The target is a general stress protein from Bacillaceae.

Target sequence: MSEKVMEIQLMDEWKELLTSHTPTLVLKHSTTCPISAEAYNQFIAYVNDQDNDEIKFALVKVIEQRPISNQIAEDLNLKHESPQCILVKDQQVIWSATHWAVTKEAITEQI

Starting nanobody sequence, numbered sequentially along the chain: QVQLVESGGGSVQAGGSLRLSCVASGDTSNIVSIGWFRQAPGKEREGVAALMIRLGRTYYADSVKGRFTVSLDNAKNTVYLQMNSLKPEDTALYYCAASVEVRSTPLYSEYEYYWGQGTQVTVSA

Predicted structure:
């Protein structure tokens, strides 16, 4: 995992990201799903190719952190999917993609 | 349940072409995506190309973009992978996989995944 990516393991970490004025790119990741493994590779490839300190990068393991994963869906009013990549700014979903649509190209087009 | 059967694998020289087929049968009405994974000896399985049926979009791994094309024949419930300009690095066991939506609520969707048995592709230098 890139050192630029914070793995969300505490509810307070999610709440801090949600209330931040800095946009956050969040990946909902399933460690047992091969589609999610490909989405993870795409996400990490994006993070490693850019020097933008104006975006936060975070990941949540949806099985291991089910309560946090559910809270993200509730807080954003966004149906849970896995893999799911979400760009959040000012507590709103700016963009999201799921499954095979989670690609470095798609993220690049949004940021 | 969904059954997937791959065919079309074989041996080819570098620069050559192969077309893989994946025939889907059974309860195919809720397939939301169908695509191809591959696994080379000593490597992890990786996604190659996929068709996102409900979105009408395709996915290609960077290593195959411009060389591989995925397509669907609805009448035959068959997904094809056209592989051109093959390289030794493309040597792998290729699997067809389908994502089937088994439940959808306003809060989440649940999926089951079905896999074929795999078809071997070997590309010699």
């Amino acid at each position: 995992m890139s050192e630029k990516v914070m793995e969300i393991q505490l509810m307070d970490e999610w709440k801090e990201l949600l209330t931040s004025h800095t946009p956050t790119l969040v990946l909902k990741h399933s460690t047992t799903c091969p589609i999610s493994a490909e989405a993870y590779n795409q996400f990490i490839a994006y993070v490693n190719d850019q020097d933008n300190d104006e975006i936060k990068f975070a990941l949540v393991k949806v099985i291991e952190q089910r309560p946090i994963s559910n809270q993200i869906a509730e807080d954003l009013n966004l149906k849970h999917e896995s893999p799911q990549c979400i760009l959040v700014k000012d507590q709103q979903v700016i963009w999201s993609a799921t499954h095979w649509a989670v690609t470095k190209e798609a993220i690049t087009e949004q940021i | 349940q969904v059954q997937l059967v791959e065919s079309g694998g074989g041996s080819v020289q570098a620069g050559g072409s192969l077309r893989l087929s994946c025939v889907a049968s059974g309860d195919t009405s809720n397939i939301v995506s169908i695509g191809w994974f591959r696994q080379a000896p000593g490597k992890e399985r990786e996604g190659v190309a996929a068709l996102m049926i409900r979105l009408g979009r395709t996915y290609y791994a960077d290593s195959v973009k411009g060389r591989f094309t995925v397509s669907l024949d609805n009448a035959k419930n068959t997904v094809y992978l056209q592989m051109n300009s093959l390289k030794p690095e493309d040597t792998a066991l290729y699997y067809c996989a389908a994502s089937v939506e088994v439940r959808s609520t306003p809060l989440y969707s649940e999926y089951e995944y079905y896999w074929g048995q795999g078809t071997q592709v070997t590309v010699s230098a």

Every structure and effect on binding described here is a computational prediction, a plausible guess rather than a measurement.

## Design 1: L107S/Y111F

For the L107S/Y111F variant, predicted affinity declined, so the starting sequence remained the reference, the best design so far. In the binder's CDR3, Leu107 had made a backbone-to-backbone hydrogen bond with target His80, while Tyr111 had hydrogen-bonded to target Glu81 and rested against target His99.

The variant could not be placed reliably on the target. Phenylalanine lacks the hydroxyl needed for the Glu81 bond, which may have mattered, but either substitution could have been responsible.

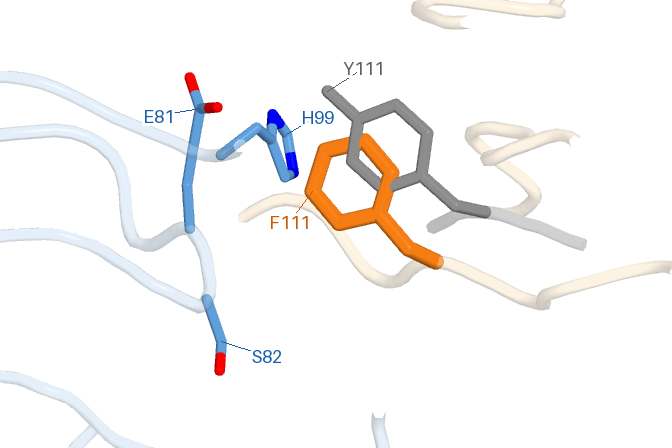
Y111F with target Glu81, Ser82 and His99, showing the old side chain in gray, the new one in orange and the target's residues in blue. Throughout, dashed lines are the polar contacts of just the one model drawn; only those that persist from model to model count as bonds in the text.

## Design 2: Y113F

Y113F was an affinity-enhancing change in the modelled complex and became part of the reference. Tyr113 in CDR3 had packed against target Cys33 and Ile35, and phenylalanine lay against Pro34 and Ile35. This patch of the target is largely nonpolar, so it probably suited a ring without a polar hydroxyl.

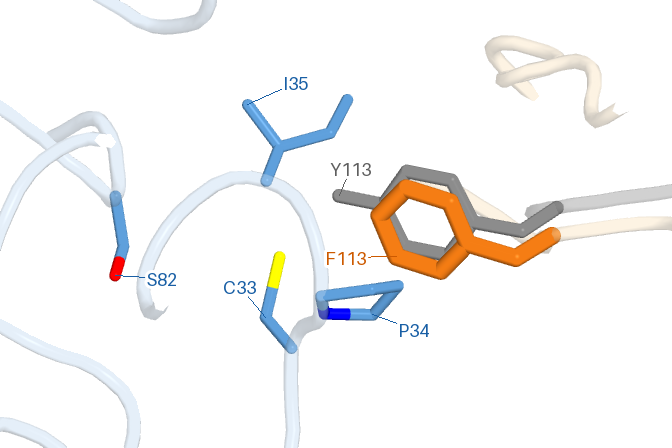
Y113F beside target Cys33, Pro34, Ile35 and Ser82.

## Design 3: R57E/V102T

The predicted effect of R57E/V102T on binding was a large reduction, and the pair was dropped. Arg57 in CDR2 had only grazed target Ala101, and Val102 in CDR3 had made no lasting contact. No dependable binding arrangement emerged for the variant, and those sparse contacts did not explain the loss.

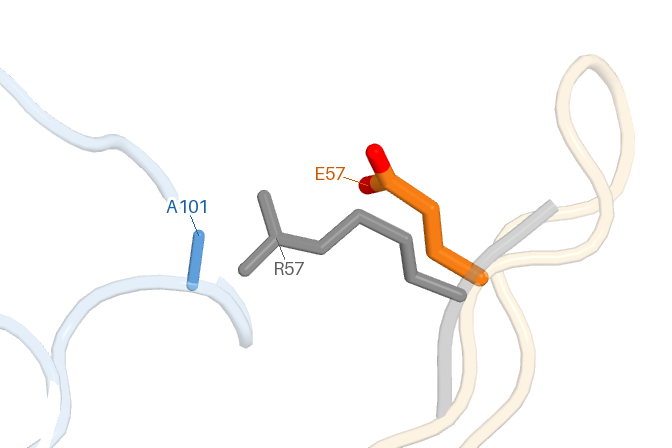
R57E near target Ala101.

## Design 4: T105S

With T105S, computed affinity held steady, and the reference kept its threonine. Both residues at this CDR3 position hydrogen-bonded to target Lys79 through their backbone, which presumably made the side chain's methyl group dispensable.

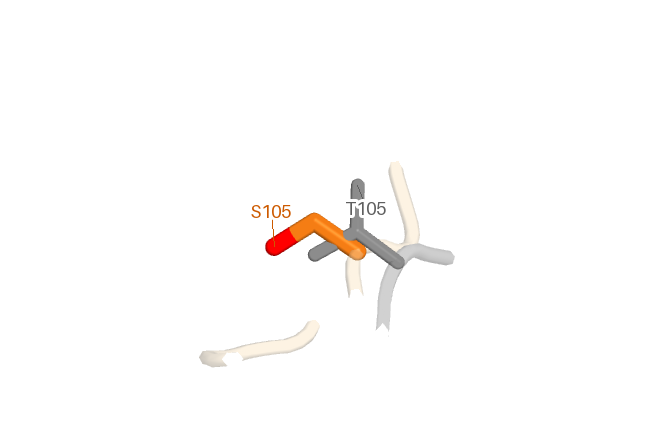
T105S, with no target residue near enough to draw.

## Design 5: R57E/S99E

R57E/S99E was predicted to enhance affinity greatly, and both substitutions joined Y113F in the reference. Binder position 57 gave up its faint contact with target Ala101. In CDR3, Ser99 had only brushed target Ile35, whereas the longer Glu99 packed against target Ile35 and His99 and hydrogen-bonded to that histidine.

The new contacts made S99E the likelier contributor, since glutamate offers both reach and a good hydrogen-bond acceptor. Neither substitution was tried alone, however, so the gain belonged to the pair.

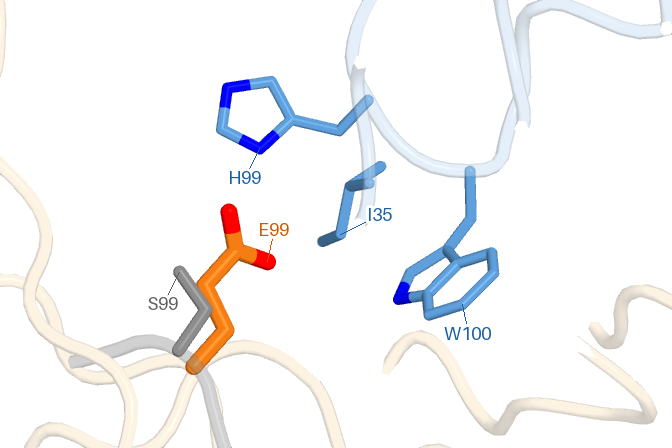
S99E with target Ile35, His99 and Trp100.

## Design 6: Y108F

Judged against the new reference, Y108F had a neutral predicted effect and was not kept. Either ring at this CDR3 position leaned on target His80, suggesting that the hydroxyl added little. Binder Tyr111 also gained packing against target Glu81, with no evident benefit.

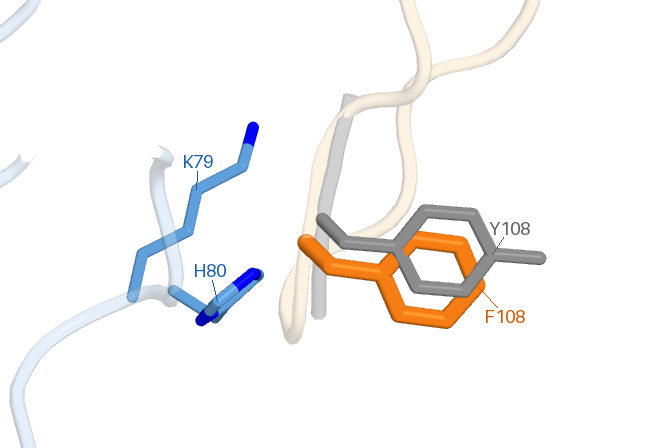
Y108F next to target Lys79 and His80.

## Design 7: E99Q/S109H

For E99Q/S109H, predicted affinity fell sharply, and the reference stood. Binder Gln99 kept the contact with target Ile35 and the hydrogen bond to target His99, but no longer packed against the histidine. Binder His109 preserved serine's hydrogen bond to target Lys79 and added packing against Lys79 and Glu81.

Losing the charge at 99 or adding bulk at 109 may have hurt, though the contacts alone did not account for so large a drop.

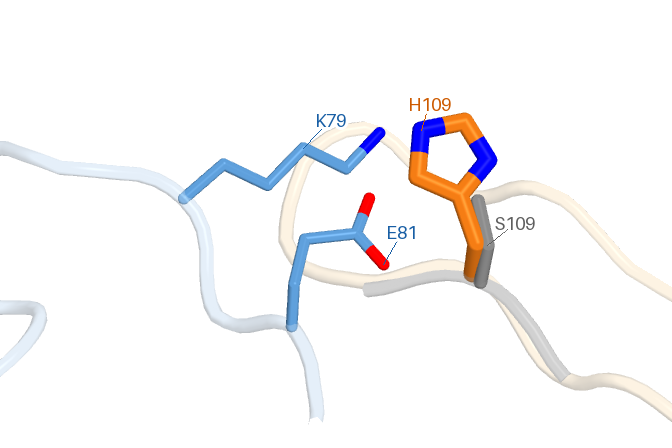
S109H alongside target Lys79 and Glu81.

## Design 8: S104R/L107I

S104R/L107I was affinity-neutral in the model and was left behind. Binder Ser104 had scarcely reached target Lys79, and arginine put a second positive charge near that lysine, with no clear net penalty for the pair. Binder Ile107 retained the main-chain hydrogen bond with target His80, a bond that does not directly involve the side chain.

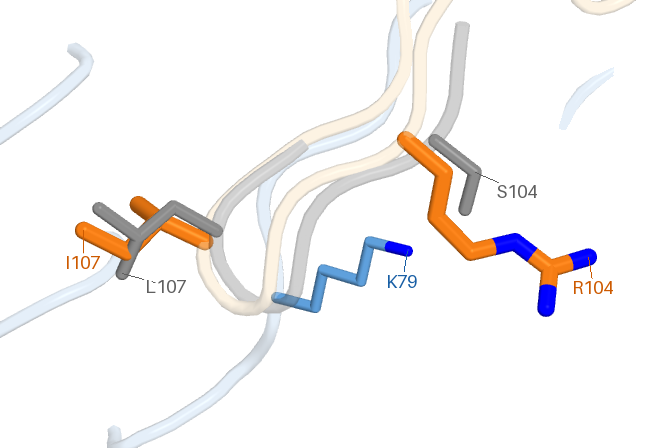
L107I and S104R with target Lys79.

## Design 9: Y111H

The effect of Y111H on predicted binding was a reduction, so tyrosine stayed. Histidine still packed against target His99 but lost the hydrogen bond to target Glu81, perhaps because it is shorter. Binder Ser109 picked up a hydrogen bond to Glu81 and a backbone bond with target His80, which apparently did not compensate.

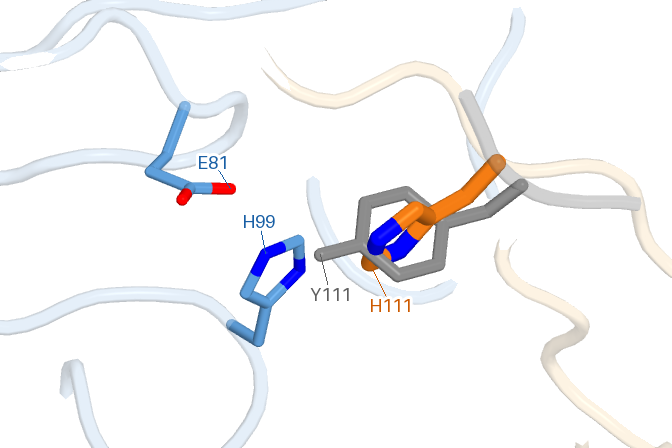
Y111H with target Glu81 and His99.

## Design 10: A50R

With A50R, modelled affinity dropped steeply, and alanine was retained. Ala50 in CDR2 had sat against target Trp100, and the variant gave no trustworthy complex. A long, charged arginine probably could not fit where a methyl group had met the indole ring.

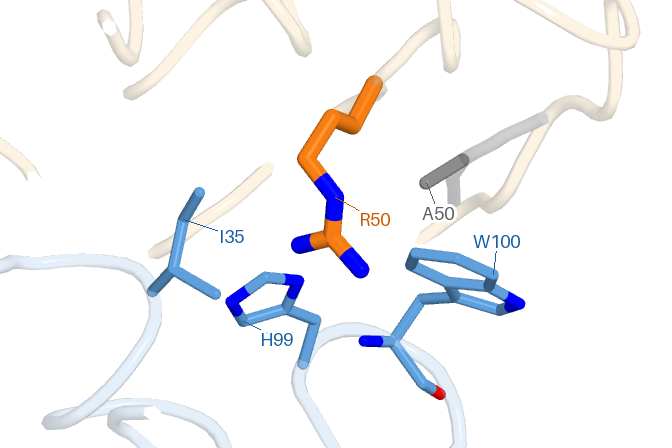
A50R near target Ile35, His99 and Trp100.

## Design 11: F113Q

F113Q was a strongly affinity-reducing change in the prediction and was discarded. In the current reference, binder Phe113 covered target Cys33, Pro34 and Ile35, while glutamine reached only Ile35. A flexible, polar amide seemed a poor replacement for a broad ring on this nonpolar surface.

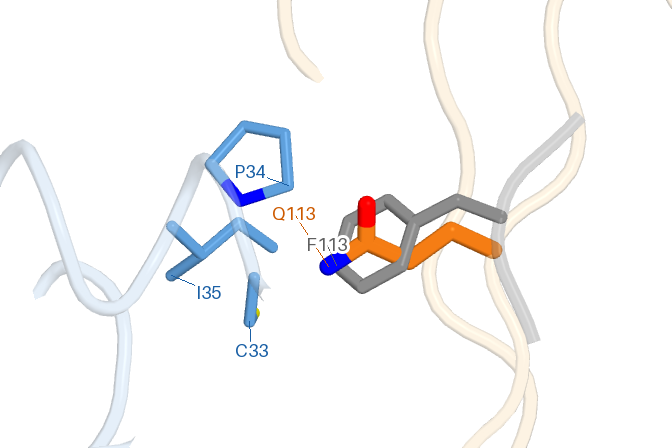
F113Q beside target Cys33, Pro34 and Ile35.

## Design 12: R103E

The computed effect of R103E on binding was neutral, leaving the reference unchanged. Neither arginine nor glutamate at this CDR3 position touched the target consistently, which probably explained why even a charge reversal was tolerated.

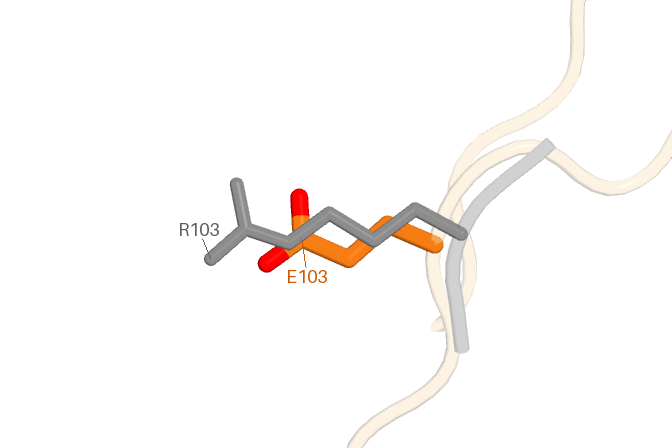
R103E, with no target residue within drawing range.

## Design 13: Y59H/L107F

For Y59H/L107F, predicted affinity declined greatly, and neither substitution was kept. Tyr59 in CDR2 had hydrogen-bonded to target Glu38 and Gln42 while packing against target Glu38, Trp100 and Thr103. Histidine lost both bonds, instead bonding to the backbone of Trp100 and resting on Trp100 and target Ala101.

Binder Phe107 maintained the backbone bond with target His80. That pointed to position 59 as the likelier cause, although this design could not separate the two.

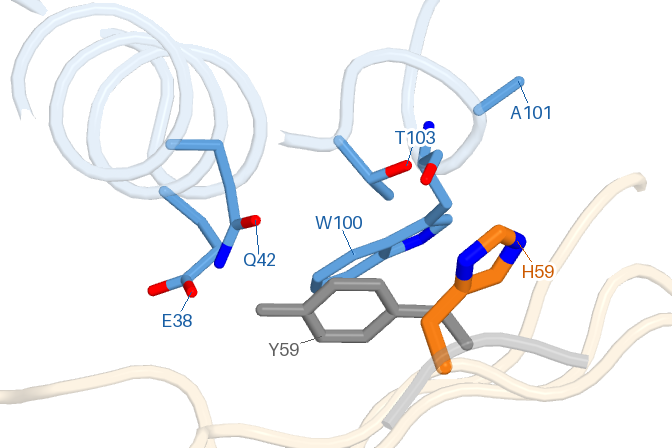
Y59H among target Glu38, Gln42, Trp100, Ala101 and Thr103.

## Design 14: Y111L

Y111L was predicted to weaken binding severely and was set aside. Leucine lost the hydrogen bond to target Glu81 and made only glancing contact with target His99. Binder Phe113 also lost its packing against target Cys33. Tyrosine appeared to do two jobs here, with its ring meeting the histidine and its hydroxyl reaching the glutamate.

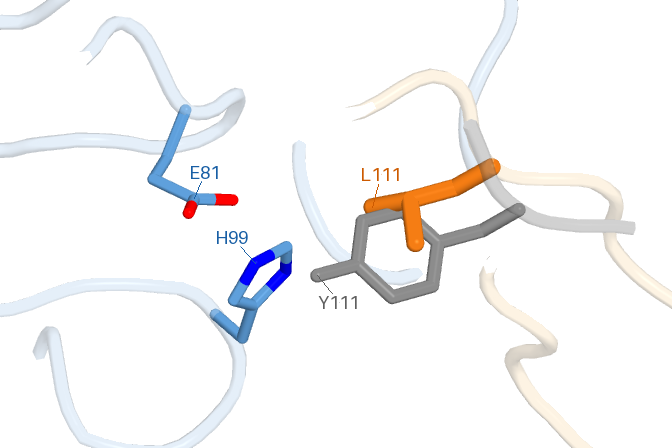
Y111L near target Glu81 and His99.

## Design 15: S33A/E99D

Against the reference, S33A/E99D brought a large reduction in expected binding and was not adopted. Ser33 in CDR1 had hydrogen-bonded to target Trp100, and binder Glu99 had engaged target Ile35 and His99.

The variant's placement was too uncertain to read new contacts. Alanine has no hydroxyl, and aspartate carries glutamate's charge on a shorter arm, so either or both could have cost an interaction.

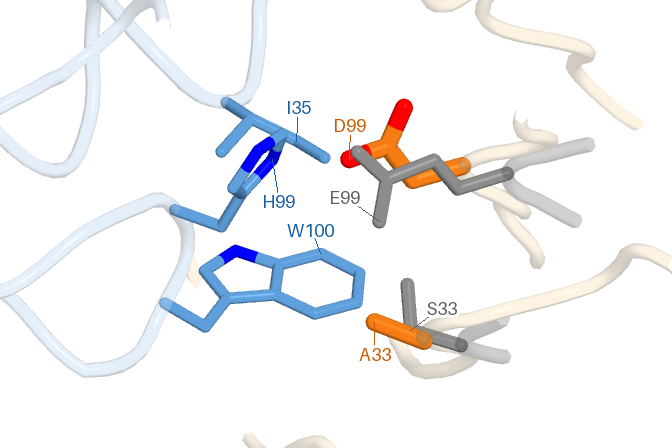
E99D and S33A with target Ile35, His99 and Trp100.

## Design 16: P106T/F113R

With P106T/F113R, computed affinity fell far below that of the reference, which stayed in place. Binder Pro106 had only skimmed target Lys79, while Phe113 had spanned target Cys33, Pro34 and Ile35.

No reliable complex was obtained. Arginine would bring a charge to that nonpolar patch, and removing proline might loosen CDR3, but their effects could not be told apart.

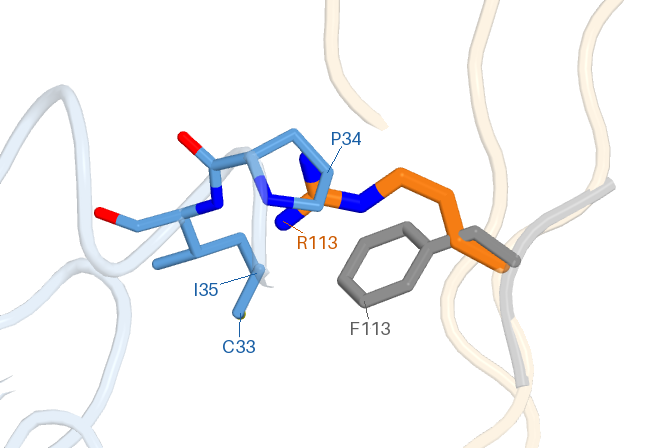
F113R with target Cys33, Pro34 and Ile35, shown with the variant superimposed on the earlier design's pose.

## Design 17: Y59I

Y59I was a strongly affinity-reducing change in the model, so tyrosine remained. Isoleucine lost the hydrogen bonds to target Glu38 and Gln42 and hardly reached target Trp100 and Thr103. This single substitution suggested that hydrophobicity was not enough at position 59, which seemed to need tyrosine's long ring and polar tip.

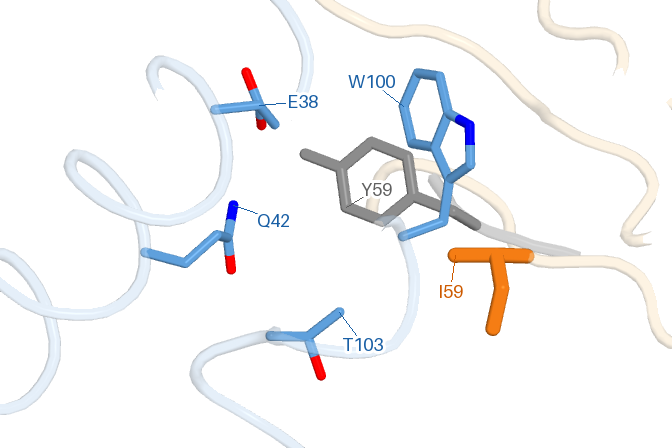
Y59I with target Glu38, Gln42, Trp100 and Thr103.

## Design 18: Y59R/F113L

The predicted effect of Y59R/F113L was a large loss of binding, and the pair was rejected. Binder Arg59 packed against target Trp100 and Thr103 but made neither of tyrosine's hydrogen bonds, despite a charge complementary to target Glu38. Binder Leu113 held on to target Pro34 but lost Cys33 and Ile35.

Both losses may have contributed, and new packing between binder Tyr111 and target Glu81 did not offset them.

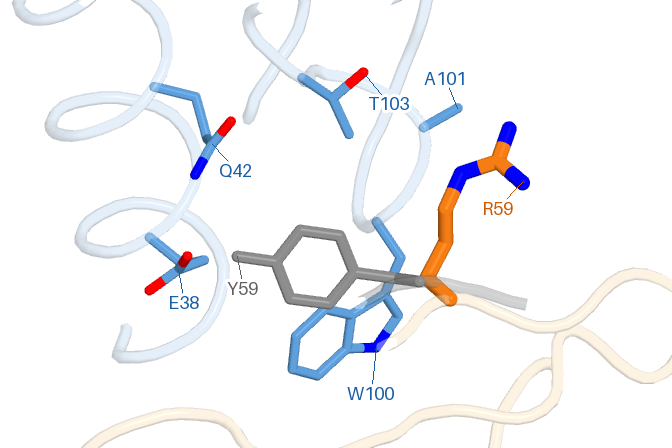
Y59R among target Glu38, Gln42, Trp100, Ala101 and Thr103.

## The resulting nanobody

The best design overall carried R57E/S99E/Y113F. It was predicted to bind far better than the starting nanobody, with moderate confidence in the modelled interface.

Final sequence: QVQLVESGGGSVQAGGSLRLSCVASGDTSNIVSIGWFRQAPGKEREGVAALMIRLGETYYADSVKGRFTVSLDNAKNTVYLQMNSLKPEDTALYYCAAEVEVRSTPLYSEYEFYWGQGTQVTVSA

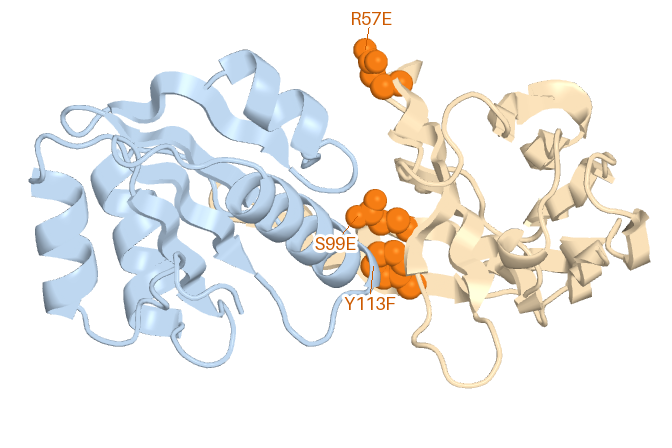
The whole final complex, with the target in pale blue, the binder in pale orange and the side chains that differ from the start as orange spheres.

## What this target wants from a binder

The predictions favored aromatic residues matched to their surroundings. Binder Phe113 suited the nonpolar patch of target Cys33, Pro34 and Ile35. Tyrosine was preferred where polar partners were within reach: binder Tyr59 bonded to target Glu38 and Gln42, and binder Tyr111 bonded to target Glu81 while packing against His99. Binder Glu99, which arrived together with Glu57, appeared to offer the length and hydrogen bonding to engage target Ile35 and His99.

Target Trp100 was surrounded by binder Ser33, Phe37, Ala50, Met52 and Tyr59, with small alanine much preferred to arginine at 50. The binder's framework also took part, though it was never varied: Phe37 and Trp115 met target Pro34, the Gly47 backbone bonded to target Glu38, and Lys65 formed a salt bridge with target Glu105.

The predictions left more freedom where the binder used its backbone, as at 105 and 107, or made little contact, as at 103 and 104, and either tyrosine or phenylalanine served at 108. They argued against bulk and charge at 50, a polar side chain at 113, and smaller replacements for the tyrosines at 59 and 111. Replacing binder Glu99 also looked risky, although that evidence came only from paired substitutions.